The starting design is a 121-residue nanobody modelled against a RimI-like acetylase from Kribbella.

Target: MQIRSYVDADLARLIDLTIDTFGPFFEDSFRPLVGETIFTRQHGDWRGDYHQEVAGLHDPAQHKYVAIAEENGVLLGYVAWNVEPARSKGTVALLAVSAAYRRSNAGTALCEHAFEAMRAAHAEYVEIGTGGDDFHAPARAFYESLGCVKLPLAVYFREL

Starting nanobody: EVQLVESGGGLVQPGGSLRLSCAASGRTGSIRETGWFRQAPGKGRELVASIKRLLGTTYYPDSVEGRFTISRDNAKRMVYLQMNSLRAEDTAVYYCAAIRWFISWGNYSYWGQGTQVTVSS

Backbone model:
Amino acid sequence: MQIRSYVDADLARLIDLTIDTFGPFFEDSFRPLVGETIFTRQHGDWRGDYHQEVAGLHDPAQHKYVAIAEENGVLLGYVAWNVEPARSKGTVALLAVSAAYRRSNAGTALCEHAFEAMRAAHAEYVEIGTGGDDFHAPARAFYESLGCVKLPLAVYFREL
Amino acid sequence: EVQLVESGGGLVQPGGSLRLSCAASGRTGSIRETGWFRQAPGKGRELVASIKRLLGTTYYPDSVEGRFTISRDNAKRMVYLQMNSLRAEDTAVYYCAAIRWFISWGNYSYWGQGTQVTVSS
């Protein structure tokens, strides 16, 4: 397994992996949970949102970076992070690991790569976000295994 | 999609004040955080204020703390930047930007077109 910096040729593969990884949350978890009205108003175009989001993840002039985990030309996953030097703060914006290759330590290696880059940029802490619902339970367990401390939050919806 | 439109920029003398407005439309209920950025010619974008939706927590870099105040009116779907004690170095295009729930964490993905603020004698 090799970790390397993003190049523009990676964009299409990262978009596909992002949609495959997180699309099930929107369609199979969020949509049935909140119903059609709330889903449409919140995330009715989540595919388009990810096309825009992933294209903007790598921008070193804005302290935004992407690293790729790859093995034998196969994309295992990626991490997107940013640093706010004035706040000495790092943020993991997205982490996606291919379902077919989750038996590896790709997620851990990607996060540790991002954490080391944040330390080199003098960040004193990192903020990572994930959901509190069942779809995100593996992500919560993963970040806790890395020693992250959870601040639980809740968002409520009601159709009027 | 979320659309953001800034207004309120203009020409002001040093020591003066301006209030910028950011009108949000579309799927605004999905906004987790709104920020104001500025970009002077030939420079990168700089965050000058942010406000989180749930707790209302604000952030300011040292360069503007005590002079700039971000606030929000959820009923009107508006976010404001009150800029006081303006200096020539505050001259820039000011952008409103937003982060949405569940798309990513901490990445500003939605941007307005910008509004020019010019501070000169």

Numbering is sequential along each chain, and residues belong to the nanobody unless labelled as the target's. All structures, and every gain, loss or neutral effect, are computed estimates rather than measurements.

CDR3 makes most of the contacts, running along the helical stretch from target D49 to E53 and reaching the strands that carry target A93 and E127. CDR1 lies against target T40 to G44, while CDR2 touches target R87, E127 and V155.

## Step 1: R100K

R100 in CDR3 forms a salt bridge with target D49 and hydrogen bonds to target H43 and the Q42 backbone. According to the prediction, R100K makes the nanobody better at holding the target, and it becomes the working design.

Lysine gives up the hydrogen bonds but keeps the salt bridge and rests against target D49. The charge pair apparently matters more than arginine's extra bonds.

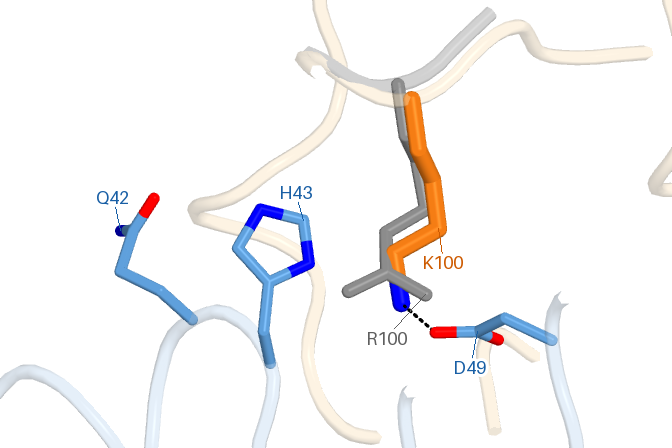
R100K beside target Q42, H43 and D49, with the old side chain gray, the new one orange and target residues blue. Throughout, dashed lines are the polar contacts of just the one model drawn; only those that persist from model to model count as bonds in the text.

## Step 2: S109I/Y110N

In CDR3, S109 hydrogen-bonds to target Q52 and E53, while Y110 bonds to target D49 and leans on Q52. The takeaway for S109I/Y110N is that predicted binding deteriorates sharply.

No reliable pose emerges. Losing the serine hydroxyl or the aromatic ring could each be responsible.

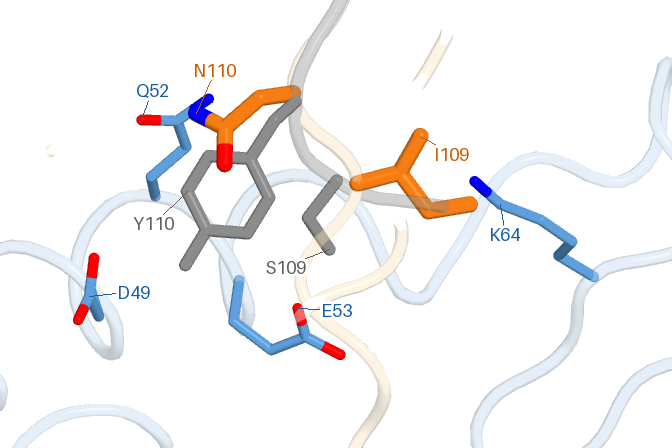
S109I/Y110N laid onto the earlier pose, with target D49, Q52, E53 and K64.

## Step 3: G106Q/S109Y

This step changes S109 along with G106, whose backbone bonds to target N82. With G106Q/S109Y in place, the nanobody is expected to bind far worse.

Its placement becomes uncertain. Both mutations add bulk where the CDR3 backbone meets the target, so crowding is plausible.

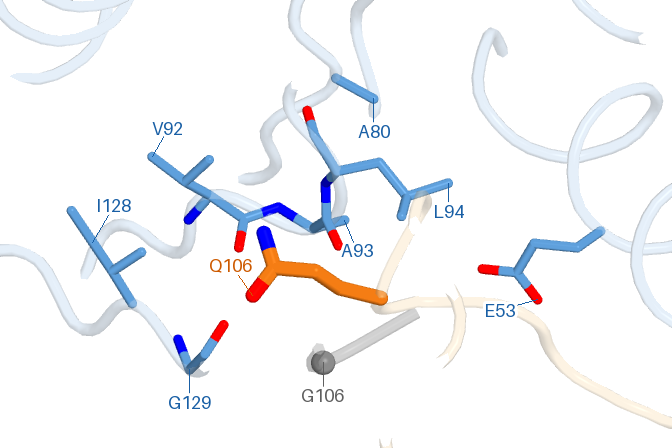
G106Q laid onto the earlier pose, near target E53, A93, L94 and I128.

## Step 4: L54W/I103L

L54 in CDR2 touches target L153 and V155. I103 in CDR3 nestles among target F26, H43, D49, Y50 and E53. Carrying L54W/I103L, the nanobody is predicted to bind about as readily as before, and the pair is not kept.

W54 retains target V155, and L103 retains all its neighbours except target H43. Both sites stay hydrophobic, which may explain the tolerance.

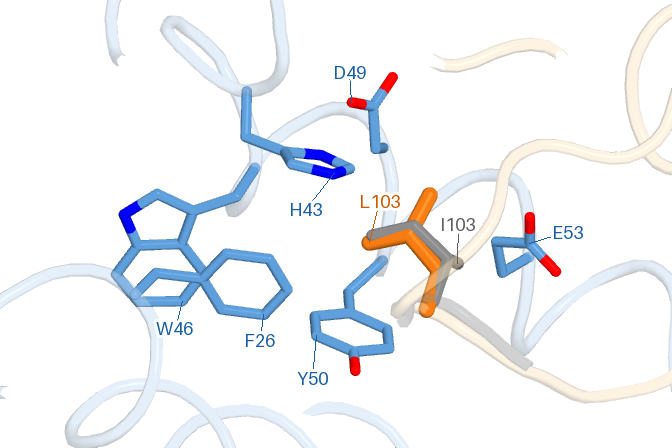
I103L among target F26, H43, D49, Y50 and E53.

## Step 5: K52Y/S104L

K52 in CDR2 only grazes target E127, whereas S104 in CDR3 bonds to target E53 and sits against L94. Compared with the working design, K52Y/S104L is computed to be much weaker.

The complex cannot be modelled with confidence. Leucine cannot replace the hydroxyl's bond to an acid, although K52Y may also contribute.

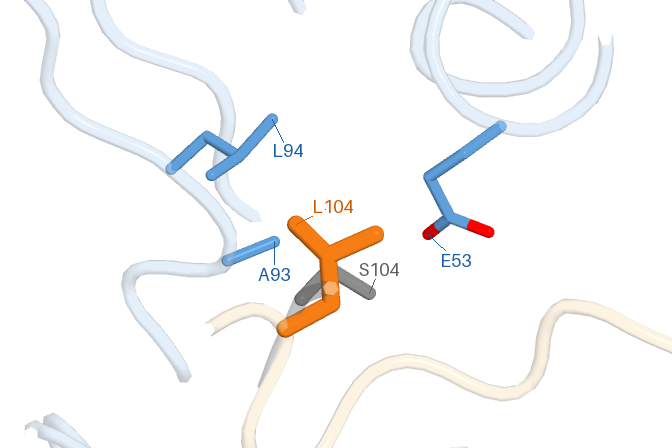
S104L with target E53, A93 and L94.

## Step 6: R32Y/I103L

R32 in CDR1 has no lasting target contact, and I103 occupies its pocket beside target F26 and Y50. The R32Y/I103L pair boosts predicted affinity and joins the working design.

Y32 also stays clear of the target, and L103 reproduces isoleucine's contacts. Y110 gains a bond to target E53, and E1 no longer sits near the like-charged target D45. These indirect shifts may help, but neither mutation can be credited alone.

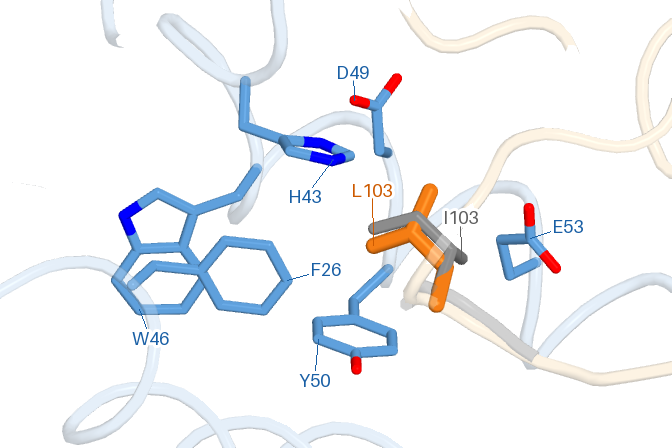
I103L with target F26, H43, W46 and Y50.

## Step 7: F102S/L103Y

F102 in CDR3 rests against target F25, next to the pocket holding L103. According to the prediction, F102S/L103Y makes the nanobody far worse at holding the target.

The model finds no dependable arrangement. Tyrosine may be too large for the pocket, but its effect cannot be separated from serine's.

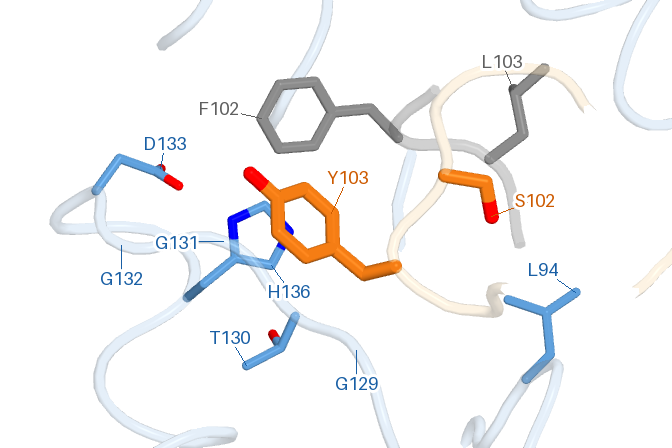
F102S/L103Y laid onto the earlier pose, near target L94, G129, G131 and H136.

## Step 8: Y108R

Y108 in CDR3 bonds through its backbone to target K64. For Y108R, the takeaway is a steep decline in predicted binding.

The pose is no longer well defined. Arginine could make the same backbone bond, so the ring may support the loop's shape, or a positive charge may be unwelcome near that lysine.

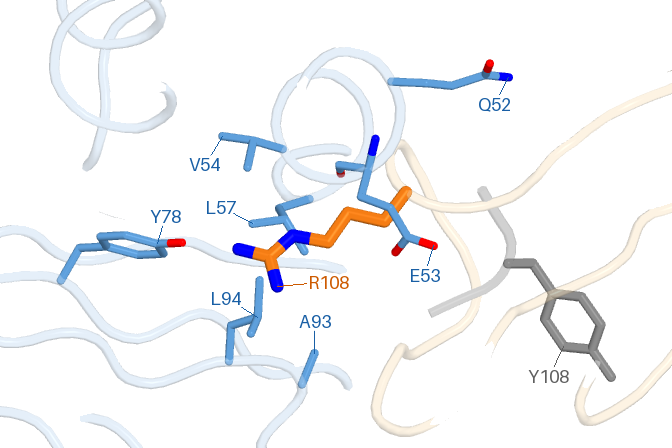
Y108R laid onto the earlier pose, near target Q52, E53, L57 and L94.

## Step 9: Y59E/W101T

Y59 in CDR2 lies against target R87. W101 in CDR3 touches target V155 and bonds through its backbone to target H43. With Y59E/W101T in place, the nanobody is expected to bind worse.

E59 gains salt bridges to target R87 and K89, while T101 keeps only the backbone bond. Exposed charge pairs may be poor compensation for lost aromatic surface.

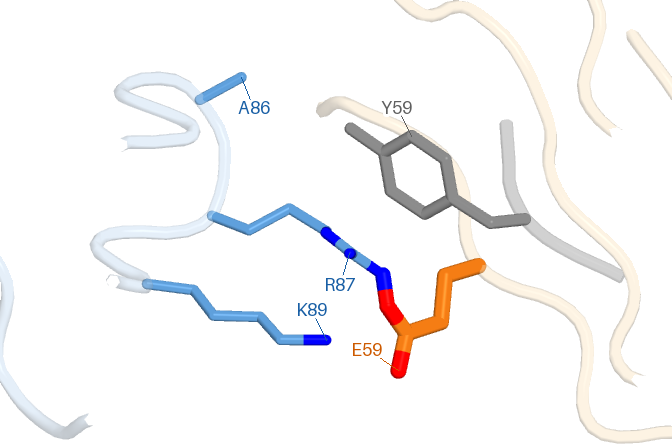
Y59E with target A86, R87 and K89.

## Step 10: F102W/Y110R

F102 touches target F25, and Y110 bonds to target D49 and E53. Carrying F102W/Y110R, the nanobody is predicted to bind less readily.

W102 reaches target F25, F26, H43, G131 and H136, and R110 forms salt bridges with both acids. However, L103 loses target H43 and S30 loses its bond to target Q42, suggesting that the new side chains disturb their neighbours.

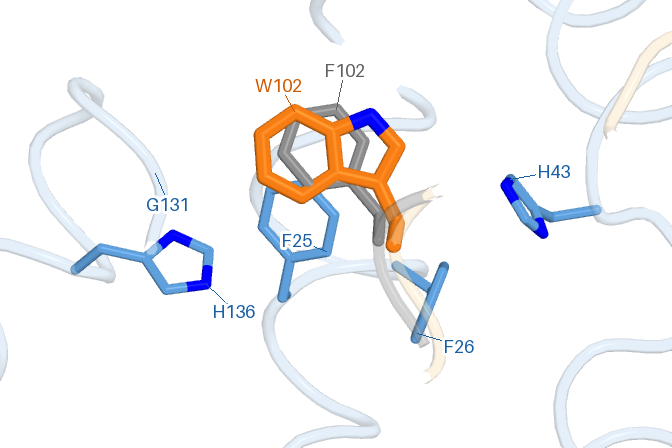
F102W among target F25, F26, H43, G131 and H136.

## Step 11: R27N/N107R

R27 in CDR1 touches target G44, and N107 in CDR3 bonds to target E53 and K64. Against the working design, R27N/N107R is computed to be far weaker.

No trustworthy pose results. A long cation beside target K64 is a possible cause, though R27N is not tested separately.

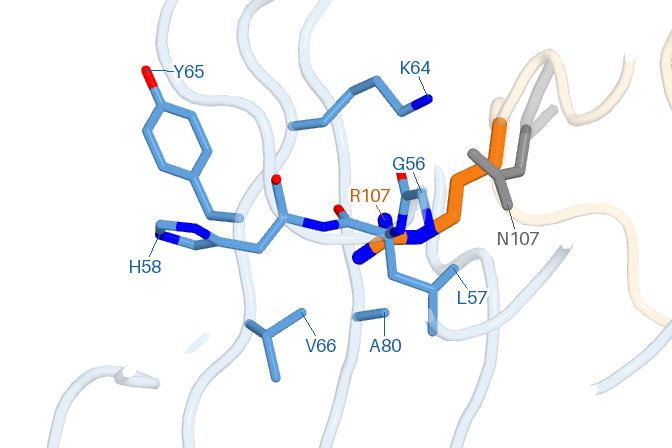
N107R laid onto the earlier pose, near target G56, L57, H58 and K64.

## Step 12: S104I

S104 bonds to target E53 and adjoins target L94. The S104I mutation severely compromises predicted affinity.

Isoleucine touches target E53, V54, L57, A93 and L94, but the hydroxyl bond disappears, as do the bonds from L103 to target Y50 and from N107 to target E53. Consistent with step 5, this site seems to need a small polar residue.

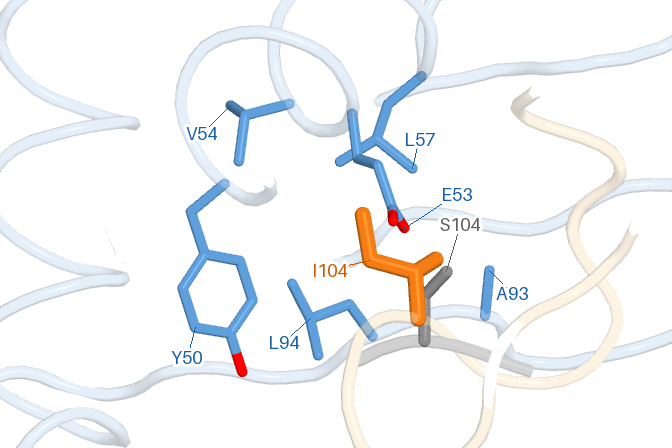
S104I among target E53, V54, L57, A93 and L94.

## Step 13: S109H

S109 bonds to target Q52 through its backbone and to target E53 through its hydroxyl. According to the prediction, S109H leaves the nanobody much worse at holding the target.

As in steps 2 and 3, the pose becomes unreliable. Here the mutation stands alone, which suggests that space beside the helix is limited.

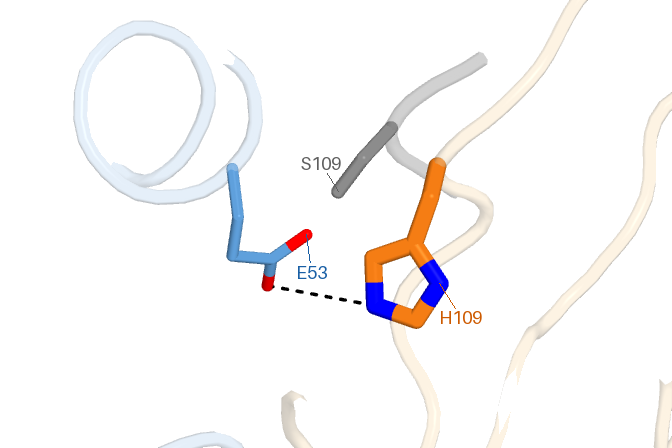
S109H beside target E53.

## Step 14: L54W/F102G

L54 now has no persistent target contact, and F102 touches target F25. The takeaway for L54W/F102G is that predicted binding improves, so both enter the working design.

W54 meets target V155, while G102 only brushes target F26, H43 and Y50. W101 trades target V155 for F30 and H43. Removing the phenyl ring may let this tryptophan settle more favorably, though the mutations' shares are unresolved.

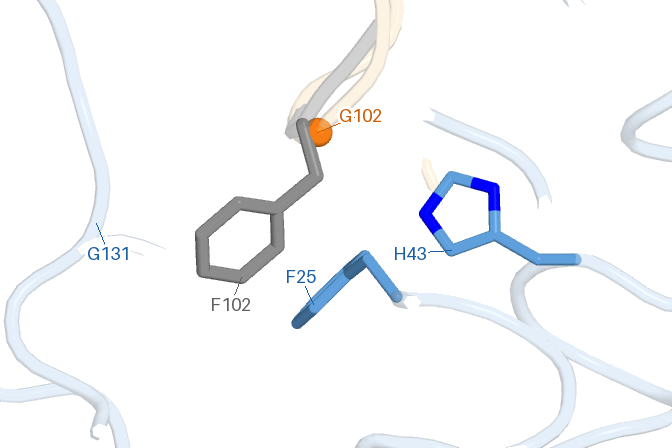
F102G near target F25, H43 and G131.

## Step 15: E33K

E33 in CDR1 makes no steady contact with the target. With E33K in place, the nanobody is expected to bind far worse.

K33 brings a like charge near target R87, and R27 and L103 each lose a contact. Repulsion or a disturbed loop arrangement could explain the drop.

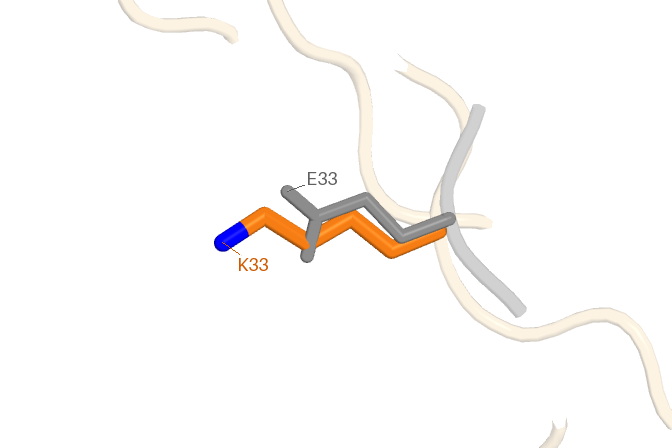
E33K, with no target residue close enough to be drawn.

## Step 16: E33K/R53L

Neither E33 nor R53 in CDR2 consistently touches the target. Carrying E33K/R53L, the nanobody is predicted to bind much less readily.

Its position on the target is unresolved. E33K alone is already damaging, so this says little about R53L.

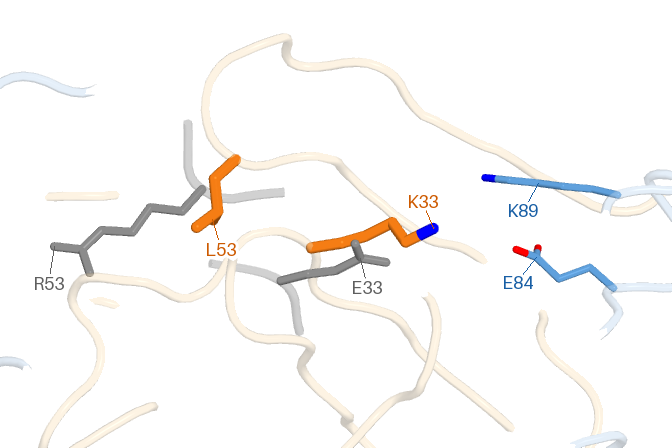
E33K/R53L with target E84 and K89.

## Step 17: K100R/S109N

K100 pairs with target D49, while S109 contacts target Q52 and E53. Relative to the working design, K100R/S109N is computed to be weaker.

R100 recovers its original hydrogen bonds and N109 keeps serine's contacts, but S30 loses its bond to target Q42 and L103 loses target F26. The result agrees with step 1's preference for lysine, though asparagine's extra size may contribute.

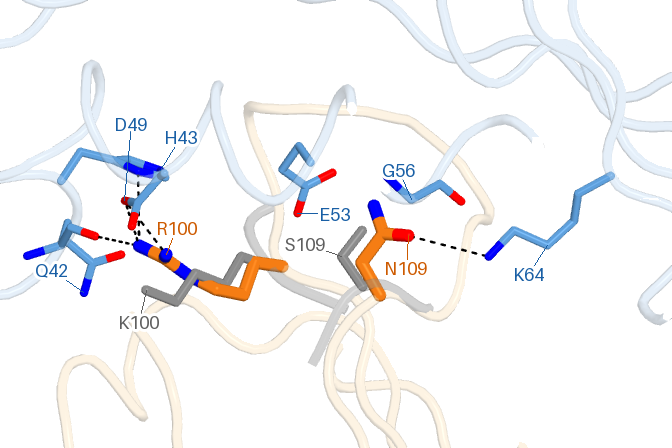
K100R/S109N with target Q42, H43, D49 and E53.

## Step 18: S30T

S30 in CDR1 lies against target Q42 and bonds to its backbone. The S30T mutation greatly compromises predicted affinity.

Threonine touches target Q42 and H43 but loses the hydrogen bond, and G29 also loses its bond to target Q42. The added methyl probably displaces this closely fitted stretch.

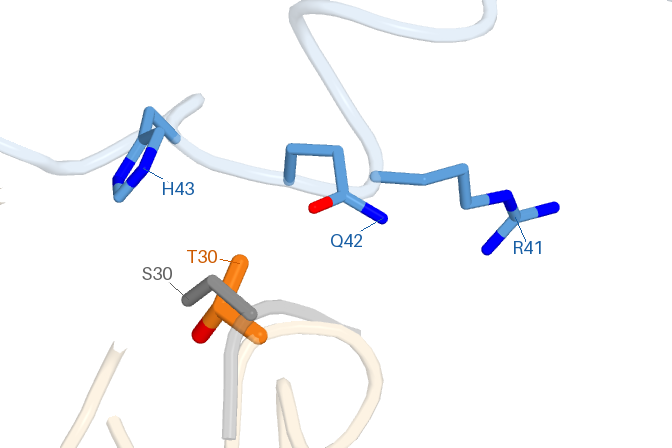
S30T beside target R41, Q42 and H43.

## The resulting design

The best design comes from step 14 and carries R32Y/L54W/R100K/F102G/I103L. It has a confidently modelled interface and is predicted to bind far better than the start.

Final nanobody: EVQLVESGGGLVQPGGSLRLSCAASGRTGSIYETGWFRQAPGKGRELVASIKRWLGTTYYPDSVEGRFTISRDNAKRMVYLQMNSLRAEDTAVYYCAAIKWGLSWGNYSYWGQGTQVTVSS

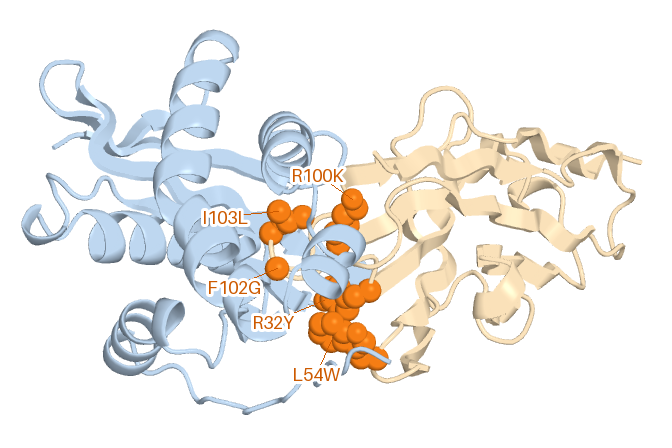
The final complex, with the target pale blue, the nanobody pale orange and side chains that differ from the start as orange spheres.

## What the target wants

The predictions favor a closely fitted CDR3, with lysine at 100 against target D49, tryptophan at 101 among target F25, F30 and F157, and leucine or isoleucine at 103 beside target F26 and Y50. Glycine at 102 works in company with W54, which meets target V155. W105, never varied, anchors the loop at target A93 and E127, and the best design retains G106, N107, Y108 and Y110 along the rest of the loop.

Small polar side chains are favored at 104 and 109 beside target E53, and at 30 against target Q42. The predictions argue against added bulk at these serines and against positive charge at 33 or 108. Extra contacts and salt bridges are not enough when they cost aromatic packing or existing hydrogen bonds.